The target is an unannotated protein from Mycobacteriales, possibly a single domain of it.

Target sequence: MGERFCVRNSGATAVVEGVGDHACEYMTGGTVVVLGSTGRNFAAGMSGGRAFILDLNPAQVNTEMVDILAVPEDQKESLKSIVSDFHTETGSEIAAELLKDWSAAITRISLIMPRDYARVLAAIERATKDGLPIDQYVMEVAANG

Starting binder: SMTEEIKKLIKKLKKPGGTLKIAKRDGKPIVFIKNPKNVTDEDVKFLLSVPDEFYEVLKELAQ

Backbone model:
């Protein structure tokens, strides 16, 4: 499958306790939760998807295409649920520690958000509010952006 | 083939001391990997690129 294949790649979520160098390179979709360290050049060429990183070292992130944000309020409970499932399924001691005081833990987690992806999501939100045909409007905004 | 690549990754990740679990969340696959020293950027990239049609293959092989 070529690199220019449709952005309908898997919407899967992966939860891991650490990754090496060049993680999330050229990522176009899905969600990654890293409850541990990353390597260098994180998120290089990342155009879609989201990554949540515990105790992020911002110097390791390639910020050419992504922003580093705090976890938005409306995503905190779903992230807690994902971490809770990770603990239940794997017995992760890291997850257990985070769940002991989640309000403190969530402040240690950063969201890596691709700027192109954020623009598309904003277009979807606007089209939904205005009652526009979402698929056609989003494709038009993405092409002009 | 996609199936052979999935088999290789699962074998790598299920080495002693590691845990790999695959489930569904909101109708989408979710993969849990507990093994802080065996996950690479290529592993994560591959897992996120697996087409939905291969989800059942992932689930069966991860057990």
């Amino acid at each position: 499958m070529g690199e220019r294949f449709c952005v309908r790649n898997s919407g899967a979520t992966a939860v891991v306790e650490g990754v090496g160098d060049h993680a999330c390179e050229y990522m176009t979709g899905g969600t990654v939760v890293v409850l541990g360290s990353t390597g260098r050049n994180f998120a290089a060429g990342m155009s879609g998807g989201r990554a949540f990183i515990l105790d992020l070292n911002p110097a390791q992130v390639n910020t050419e295409m992504v922003d580093i944000l705090a976890v938005p309020e409306d995503q905190k409970e779903s992230l807690k649920s994902i971490v809770s499932d990770f603990h239940t399924e794997t017995g992760s001691e890291i997850a257990a520690e985070l769940l002991k005081d989640w309000s403190a833990a969530i402040t240690r987690i950063s969201l890596i958000m691709p700027r192109d992806y954020a623009r598309v999501l904003a277009a979807i939100e606007r089209a939904t509010k205005d009652g526009l045909p979402i698929d056609q409007y989003v494709m038009e905004v993405a092409a002009n952006g | 083939s996609m199936t052979e690549e999935i088999k290789k990754l699962i074998k790598k990740l299920k080495k002693p001391g590691g845990t790999l679990k695959i489930a569904k969340r909101d109708g989408k696959p979710i993969v849990f990997i507990k093994n802080p020293k065996n996950v690479t950027d290529e592993d994560v990239k591959f897992l996120l690129s697996v087409p939905d049609e291969f989800y059942e293959v992932l689930k069966e092989l991860a057990q």

All structures and binding effects here are computed predictions, not measurements.

## Design 1

The binder variant with p.Lys34Glu and p.Val39Ser is compared with the incumbent, the best design so far, and its predicted binding is worse. Binder Lys34 lies against target Glu17, Thr90 and Ser92, while binder Val39 grazes target Val16 and Gly20. The variant cannot be placed reliably. Repulsion from target Glu17 is plausible, but either replacement could be responsible.

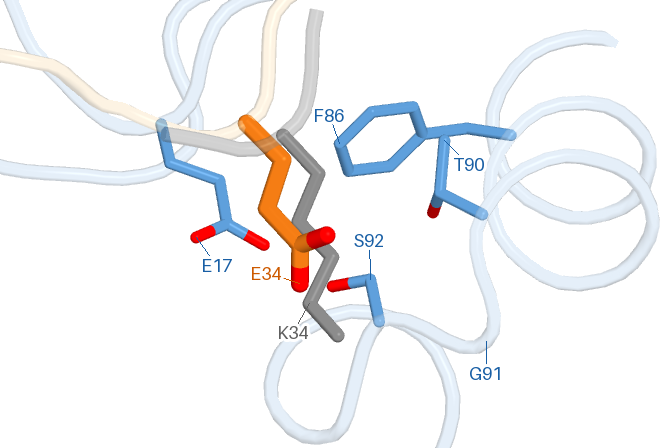
p.Lys34Glu near target Glu17, Thr90 and Ser92, with the old side chain gray, the new one orange and target residues blue. Only one of the repeated predictions is pictured each time, with dashes for its possible hydrogen bonds; the discussion ignores those that don't recur across predictions.

## Design 2

Modelling p.Lys28Glu with p.Lys34Ser suggests essentially unchanged binding, so the incumbent stays. In the binder's second strand, Glu28 settles against target Gly11, while Ser34 hydrogen-bonds to target Glu17 and touches Phe86 and Thr90. These gains may offset packing lost elsewhere, on target Ile82 and Met27. Lysine appears dispensable at binder position 34.

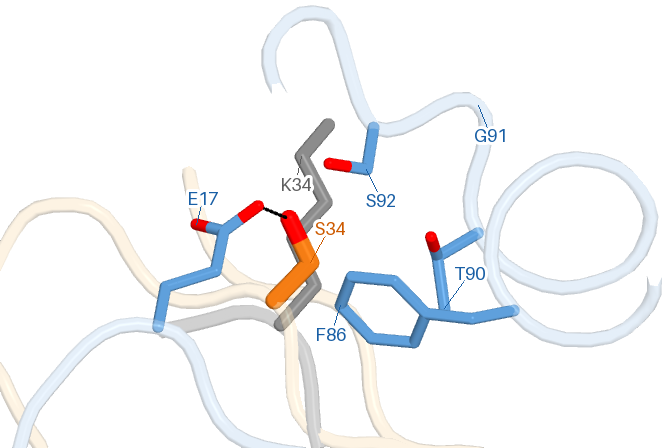
p.Lys34Ser beside target Glu17, Phe86 and Thr90.

## Design 3

Combining p.Phe32Lys and p.Lys34Glu yields a binder predicted to grip far less firmly than the incumbent. Binder Phe32, in the second strand, sits between Val15 on a target strand and Asp85, Phe86 and Glu89 on a target helix. No dependable pose emerges, but lysine probably cannot reproduce the ring's broad nonpolar packing.

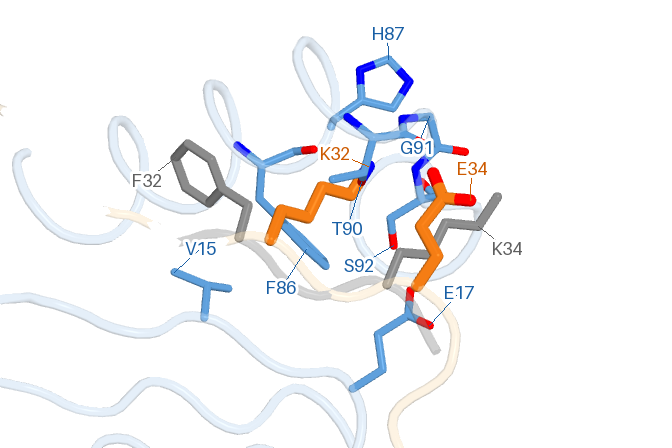
p.Phe32Lys and p.Lys34Glu, overlaid on the earlier pose, near target Val15, Glu17 and Phe86.

## Design 4

In predicted binding, the variant with p.Phe32Glu and p.Lys34Asn is severely impaired. Its placement is uncertain. In the incumbent's pose, binder Glu32 would bring a negative charge toward target Asp85 and Glu89, possibly adding repulsion to the loss of the ring.

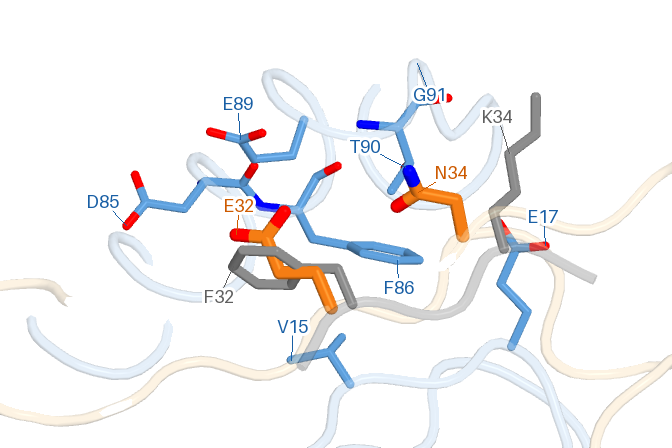
p.Phe32Glu and p.Lys34Asn, overlaid on the earlier pose, near target Glu17, Asp85 and Glu89.

## Design 5

With p.Lys45Glu and p.Leu48Arg, the modelled interaction roughly keeps the strength of the incumbent, which stays. In the binder's second helix, Leu48 rests on target Ala12, Met27 and Val32. Arginine keeps the Val32 contact and hydrogen-bonds to the target backbone at Ala12 and Gly29, perhaps compensating for lost packing. Binder position 45 gives up only glancing contacts.

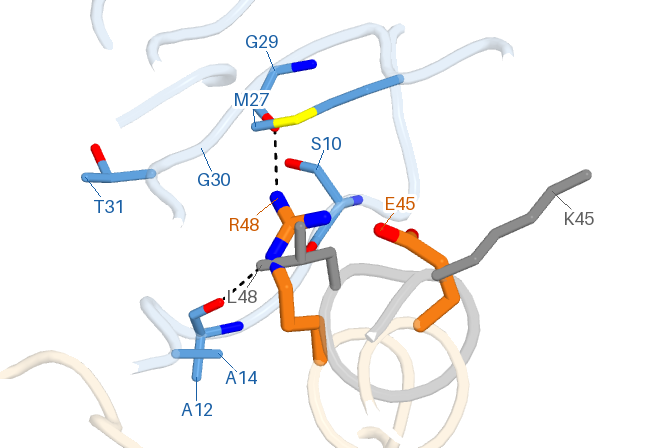
p.Leu48Arg and p.Lys45Glu, with target Ala12, Met27 and Gly29.

## Design 6

Set against the incumbent, the variant with p.Lys21His and p.Arg25Pro is predicted to bind worse. In the binder's first strand, Lys21 touches target Glu89, while Arg25 hydrogen-bonds to target Ser81 and forms a salt bridge with Asp85. Proline can supply neither bond and may distort the strand, though there is no trustworthy pose to check.

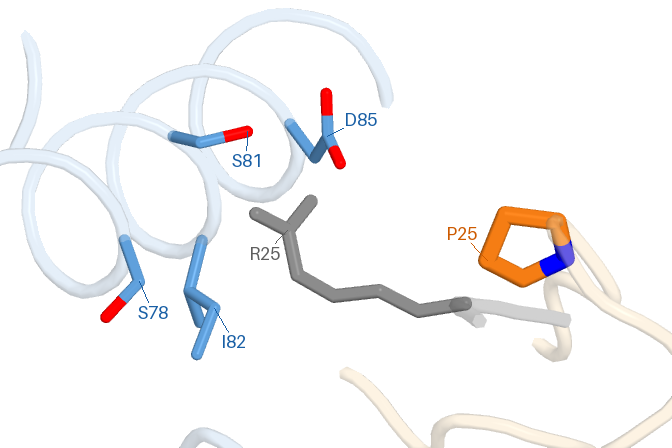
p.Arg25Pro beside target Ser81, Ile82 and Asp85.

## Design 7

Modelling p.Phe32Ser with p.Asp41Met suggests poorer binding. Serine is probably too small to replace the ring. Asp41, in the binder's second helix, meets target Asp21, His22 and Ala23 near the like-charged Glu25. The new pose is unresolved, and any relief of that repulsion fails to rescue the pair.

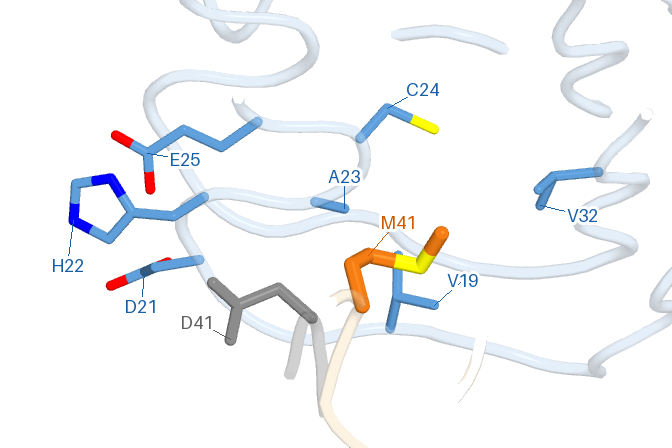
p.Asp41Met near target Asp21, His22, Ala23 and Glu25.

## Design 8

Together, p.Thr19Pro and p.Phe32Lys give a binder expected to hold far less firmly. Thr19, in the binder's first strand, touches target Thr90. Proline removes a backbone hydrogen-bond donor there, and the aromatic ring is lost again. Without a reliable pose, both remain suspects.

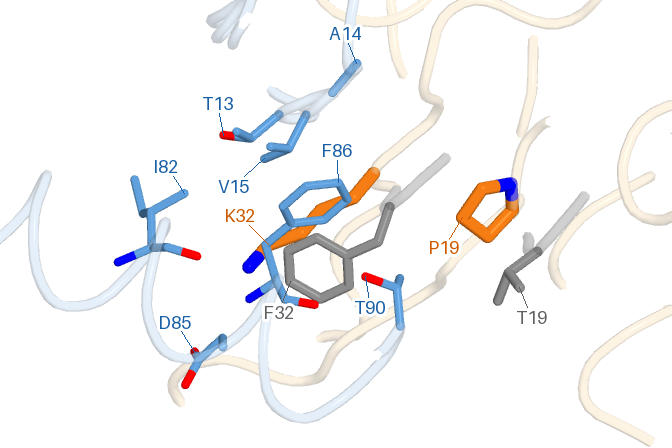
p.Phe32Lys and p.Thr19Pro, overlaid on the earlier pose, with target Val15, Phe86 and Thr90.

## Design 9

Binding-wise, the variant with p.Phe32Asn and p.Leu48Tyr is predicted to be greatly impaired. It finds no convincing placement. Tyrosine may crowd the patch around target Ala12 and Val32, but losing binder Phe32 is the common thread with earlier large drops.

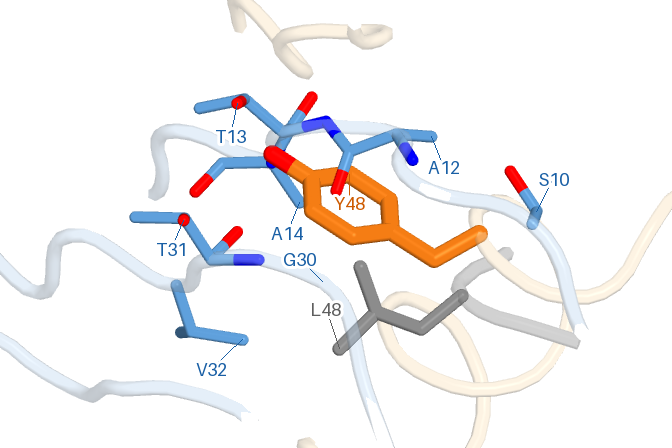
p.Leu48Tyr, overlaid on the earlier pose, near target Ala12, Ala14 and Val32.

## Design 10

With p.Thr19Ile and p.Lys37Glu, the computed interaction gains strength, and this design becomes the incumbent. Binder Ile19 keeps the contact with target Thr90, offering a more hydrophobic side chain that still suits a strand. Binder loop position 37 has no stable contact before or after. Elsewhere, binder Lys28 gains packing on target Gly11 and binder Val39 a backbone hydrogen bond to target Gly20, while binder Leu48 leaves target Met27. Neither replacement can be credited alone.

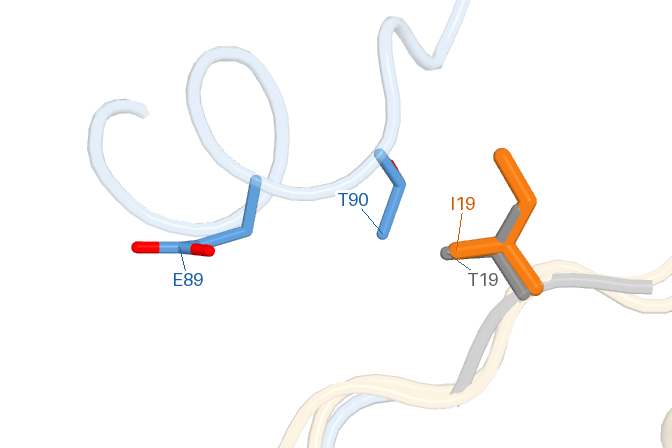
p.Thr19Ile beside target Glu89 and Thr90.

## Design 11

The variant with p.Ile10Val and p.Ile30Val is weighed against the incumbent; its predicted binding is about equivalent, and it is not kept. Position 10, in the binder's first helix, makes no lasting target contact. In the second strand, binder Val30 still touches target Thr13 but no longer reaches Ile82, a contact that seems expendable.

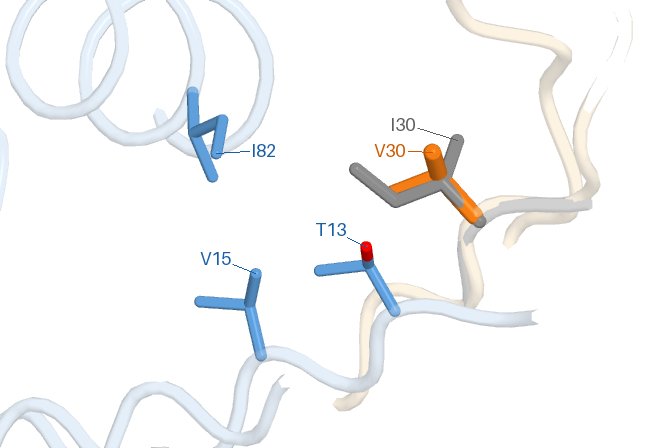
p.Ile30Val near target Thr13, Val15 and Ile82.

## Design 12

The prediction for p.Val31Leu with p.Asn38Glu points to poorer binding. Binder Leu31 preserves backbone pairing with target Thr13 and Val15 and adds contact with Ala14, but binder Glu38 loses the loop's hold on target Gly18 and Val19. The binder shifts, gaining contacts with target Arg4 and Phe5 while losing hydrogen bonds to Ser78 and Gly20, apparently a poor trade.

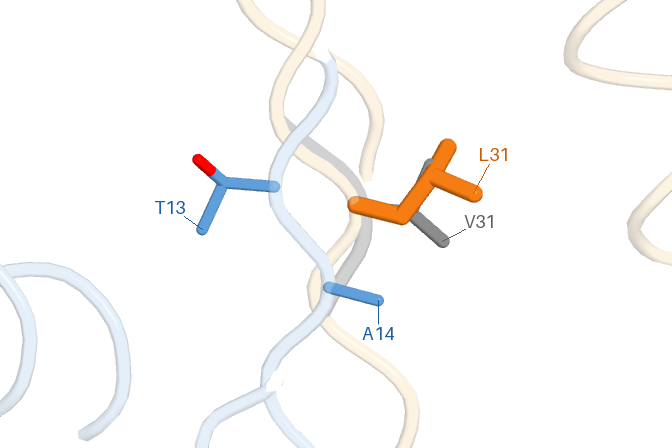
p.Val31Leu beside target Thr13 and Ala14.

## Design 13

Pairing p.Ile30Leu with p.Val39Ile yields a far weaker predicted grip. Binder Ile30 lies against target Thr13 and Ile82; binder Val39 touches target Val16 and bonds through its backbone to Gly18 and Gly20. Altered branching or added bulk may spoil these fits, but the variant's pose is too uncertain to tell.

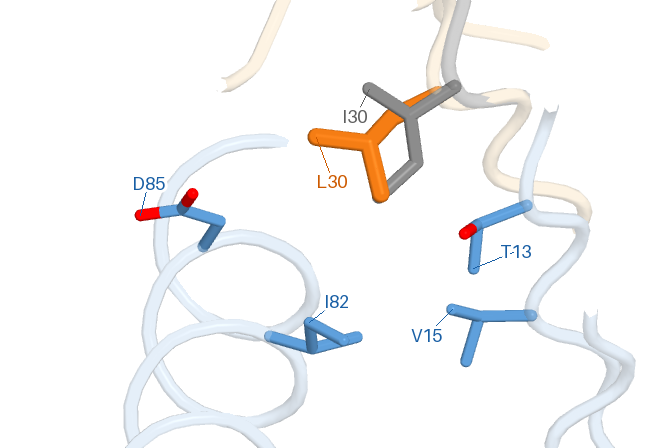
p.Ile30Leu near target Thr13, Val15, Ile82 and Asp85.

## Design 14

Computed binding is sharply impaired with p.Lys28Thr and p.Ser49Phe. Binder Lys28 contacts target Gly11, and Ser49, in the binder's second helix, only brushes target Arg8. Phenylalanine might be too bulky there, but no reliable pose results, and these light contacts do not explain so large a drop.

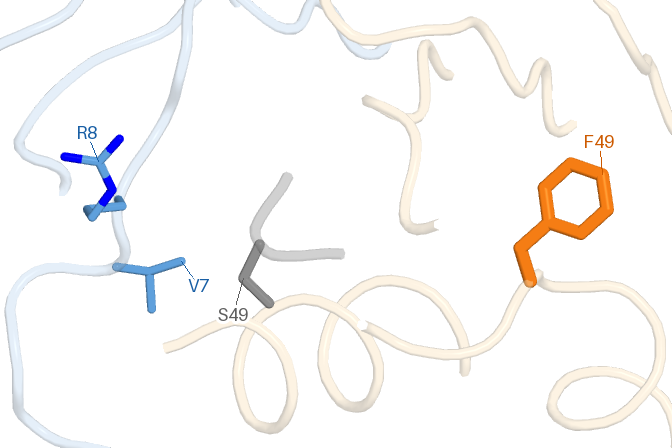
p.Ser49Phe, overlaid on the earlier pose, near target Val7 and Arg8.

## Design 15

With p.Leu9Ile and p.Val50Ile, the predicted interaction gains greatly in strength, making this the new incumbent. Neither binder position, 9 in the first helix or 50 in a loop, steadily touches the target before or after. Binder Ile30 gains contact with target Val15. Internal repacking might present the strand better, but the contacts hardly account for the size of the gain.

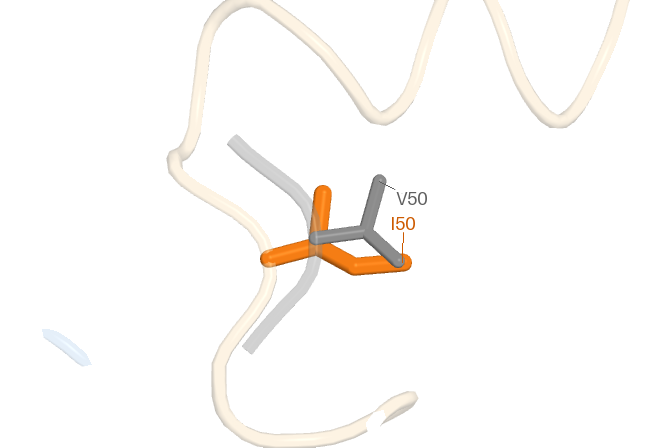
p.Val50Ile, with no target residue close enough to draw.

## Design 16

Judged against the incumbent, the variant with p.Pro29Gly and p.Phe32Lys has far worse predicted binding. Binder Pro29 rests on target Ala12 and pairs with the Thr13 backbone. The variant docks differently: binder Lys32 takes over that pairing and forms a salt bridge with target Glu89, while binder Gly29 makes only fleeting contacts. The charge pair seems a poor substitute for ring packing and the original strand alignment.

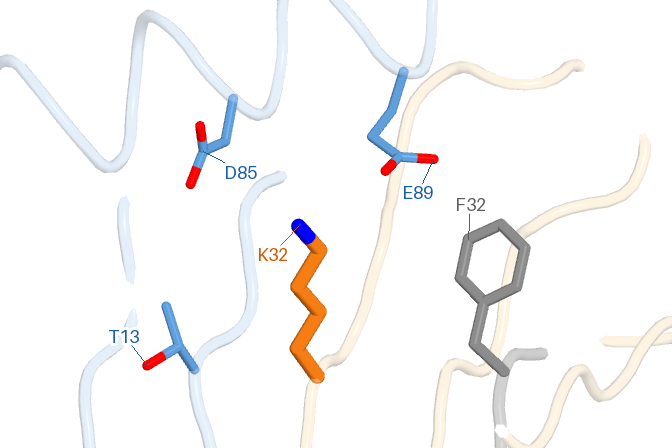
p.Phe32Lys with target Thr13, Asp85 and Glu89, the old binder overlaid on the new pose.

## Design 17

Modelling p.Arg25His with p.Asp41Ile suggests much poorer binding. Binder His25 still touches target Ser81 and Ile82, but the salt bridge to Asp85 becomes a hydrogen bond, and the bonds to Ser78 and Ser81 disappear. Binder Ile41 removes the charge near target Glu25 but forfeits a hydrogen bond to the Cys24 backbone. Lost polar bonding at either site could explain the drop.

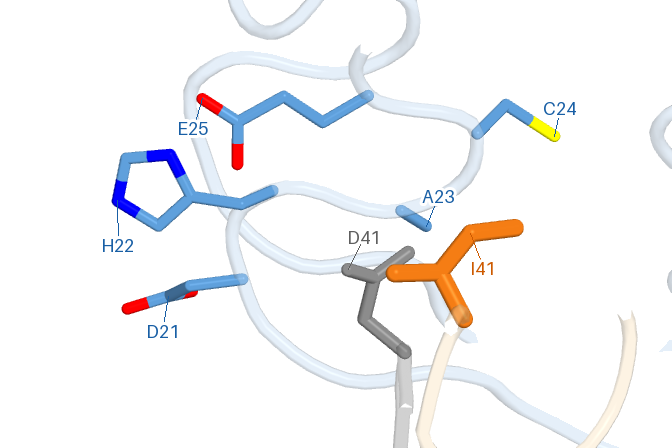
p.Asp41Ile beside target His22, Ala23, Cys24 and Glu25.

## Design 18

Combining p.Ile30Leu and p.Val39Leu gives a binder expected to grip far less firmly. Binder Leu30 loses target Val15, binder Leu39 loses target Val16, and the pose shifts. Together with design 13, this casts suspicion on leucine at position 30, although position 39 changes both times.

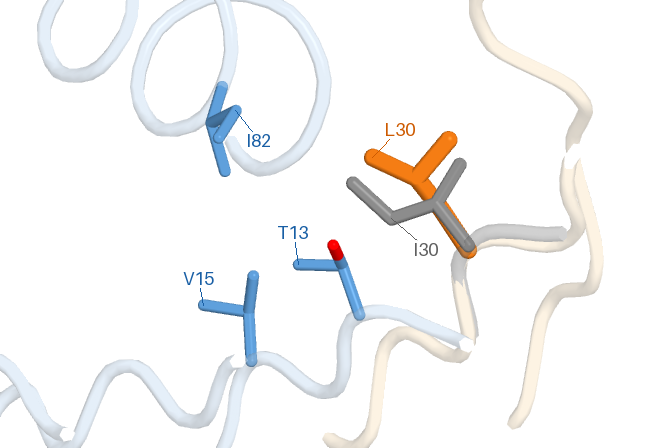
p.Ile30Leu beside target Thr13, Val15 and Ile82.

## Design 19

With p.Leu47Met and p.Leu48Thr, the modelled interaction loses much of the incumbent's strength. Binder Leu48 sits against target Ala12 and Thr13, whereas the shorter threonine only skims that region. Binder Met47 adds just a faint touch on target Ala12. Since arginine is tolerated in design 5, reach may matter more than hydrophobicity at position 48.

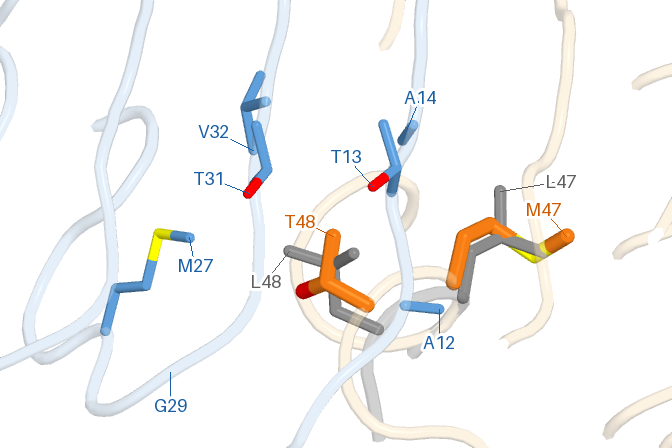
p.Leu48Thr and p.Leu47Met near target Ala12, Thr13 and Val32.

## What the predictions favor

The best overall is design 15, which carries p.Leu9Ile, p.Thr19Ile, p.Lys37Glu and p.Val50Ile and is predicted to bind far better than the start.

Final binder: SMTEEIKKIIKKLKKPGGILKIAKRDGKPIVFIKNPENVTDEDVKFLLSIPDEFYEVLKELAQ

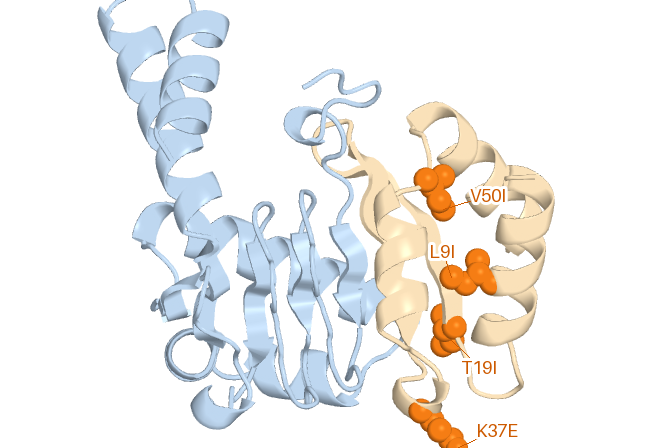
The final complex, with the target pale blue, the binder pale orange and side chains that differ from the start as orange spheres.

The predictions favor a binder strand whose Pro29, Val31 and Ile33 pair with the target backbone at Thr13 and Val15. Around it, they favor aromatic Phe32 against target Val15 and Phe86, a beta-branched residue at binder position 30, and long, cationic Arg25 facing target Ser81 and Asp85. Compact Val39, hydrogen-bonding Asp41 and a long side chain at 48 extend the binder's footprint. Binder Ile19 with Glu37, and Ile9 with Ile50, are supported only as pairs, the latter suggesting that positions outside the interface matter too.

Lysine or serine is tolerated at binder position 34, but every design with glutamate there fares worse. The predictions also disfavor designs with polar residues at 32, proline in the first strand, leucine at 30 alongside a larger residue at 39, or threonine at 48. Because replacements always come in pairs, these warnings are inferences, and keeping Phe32 is the best supported.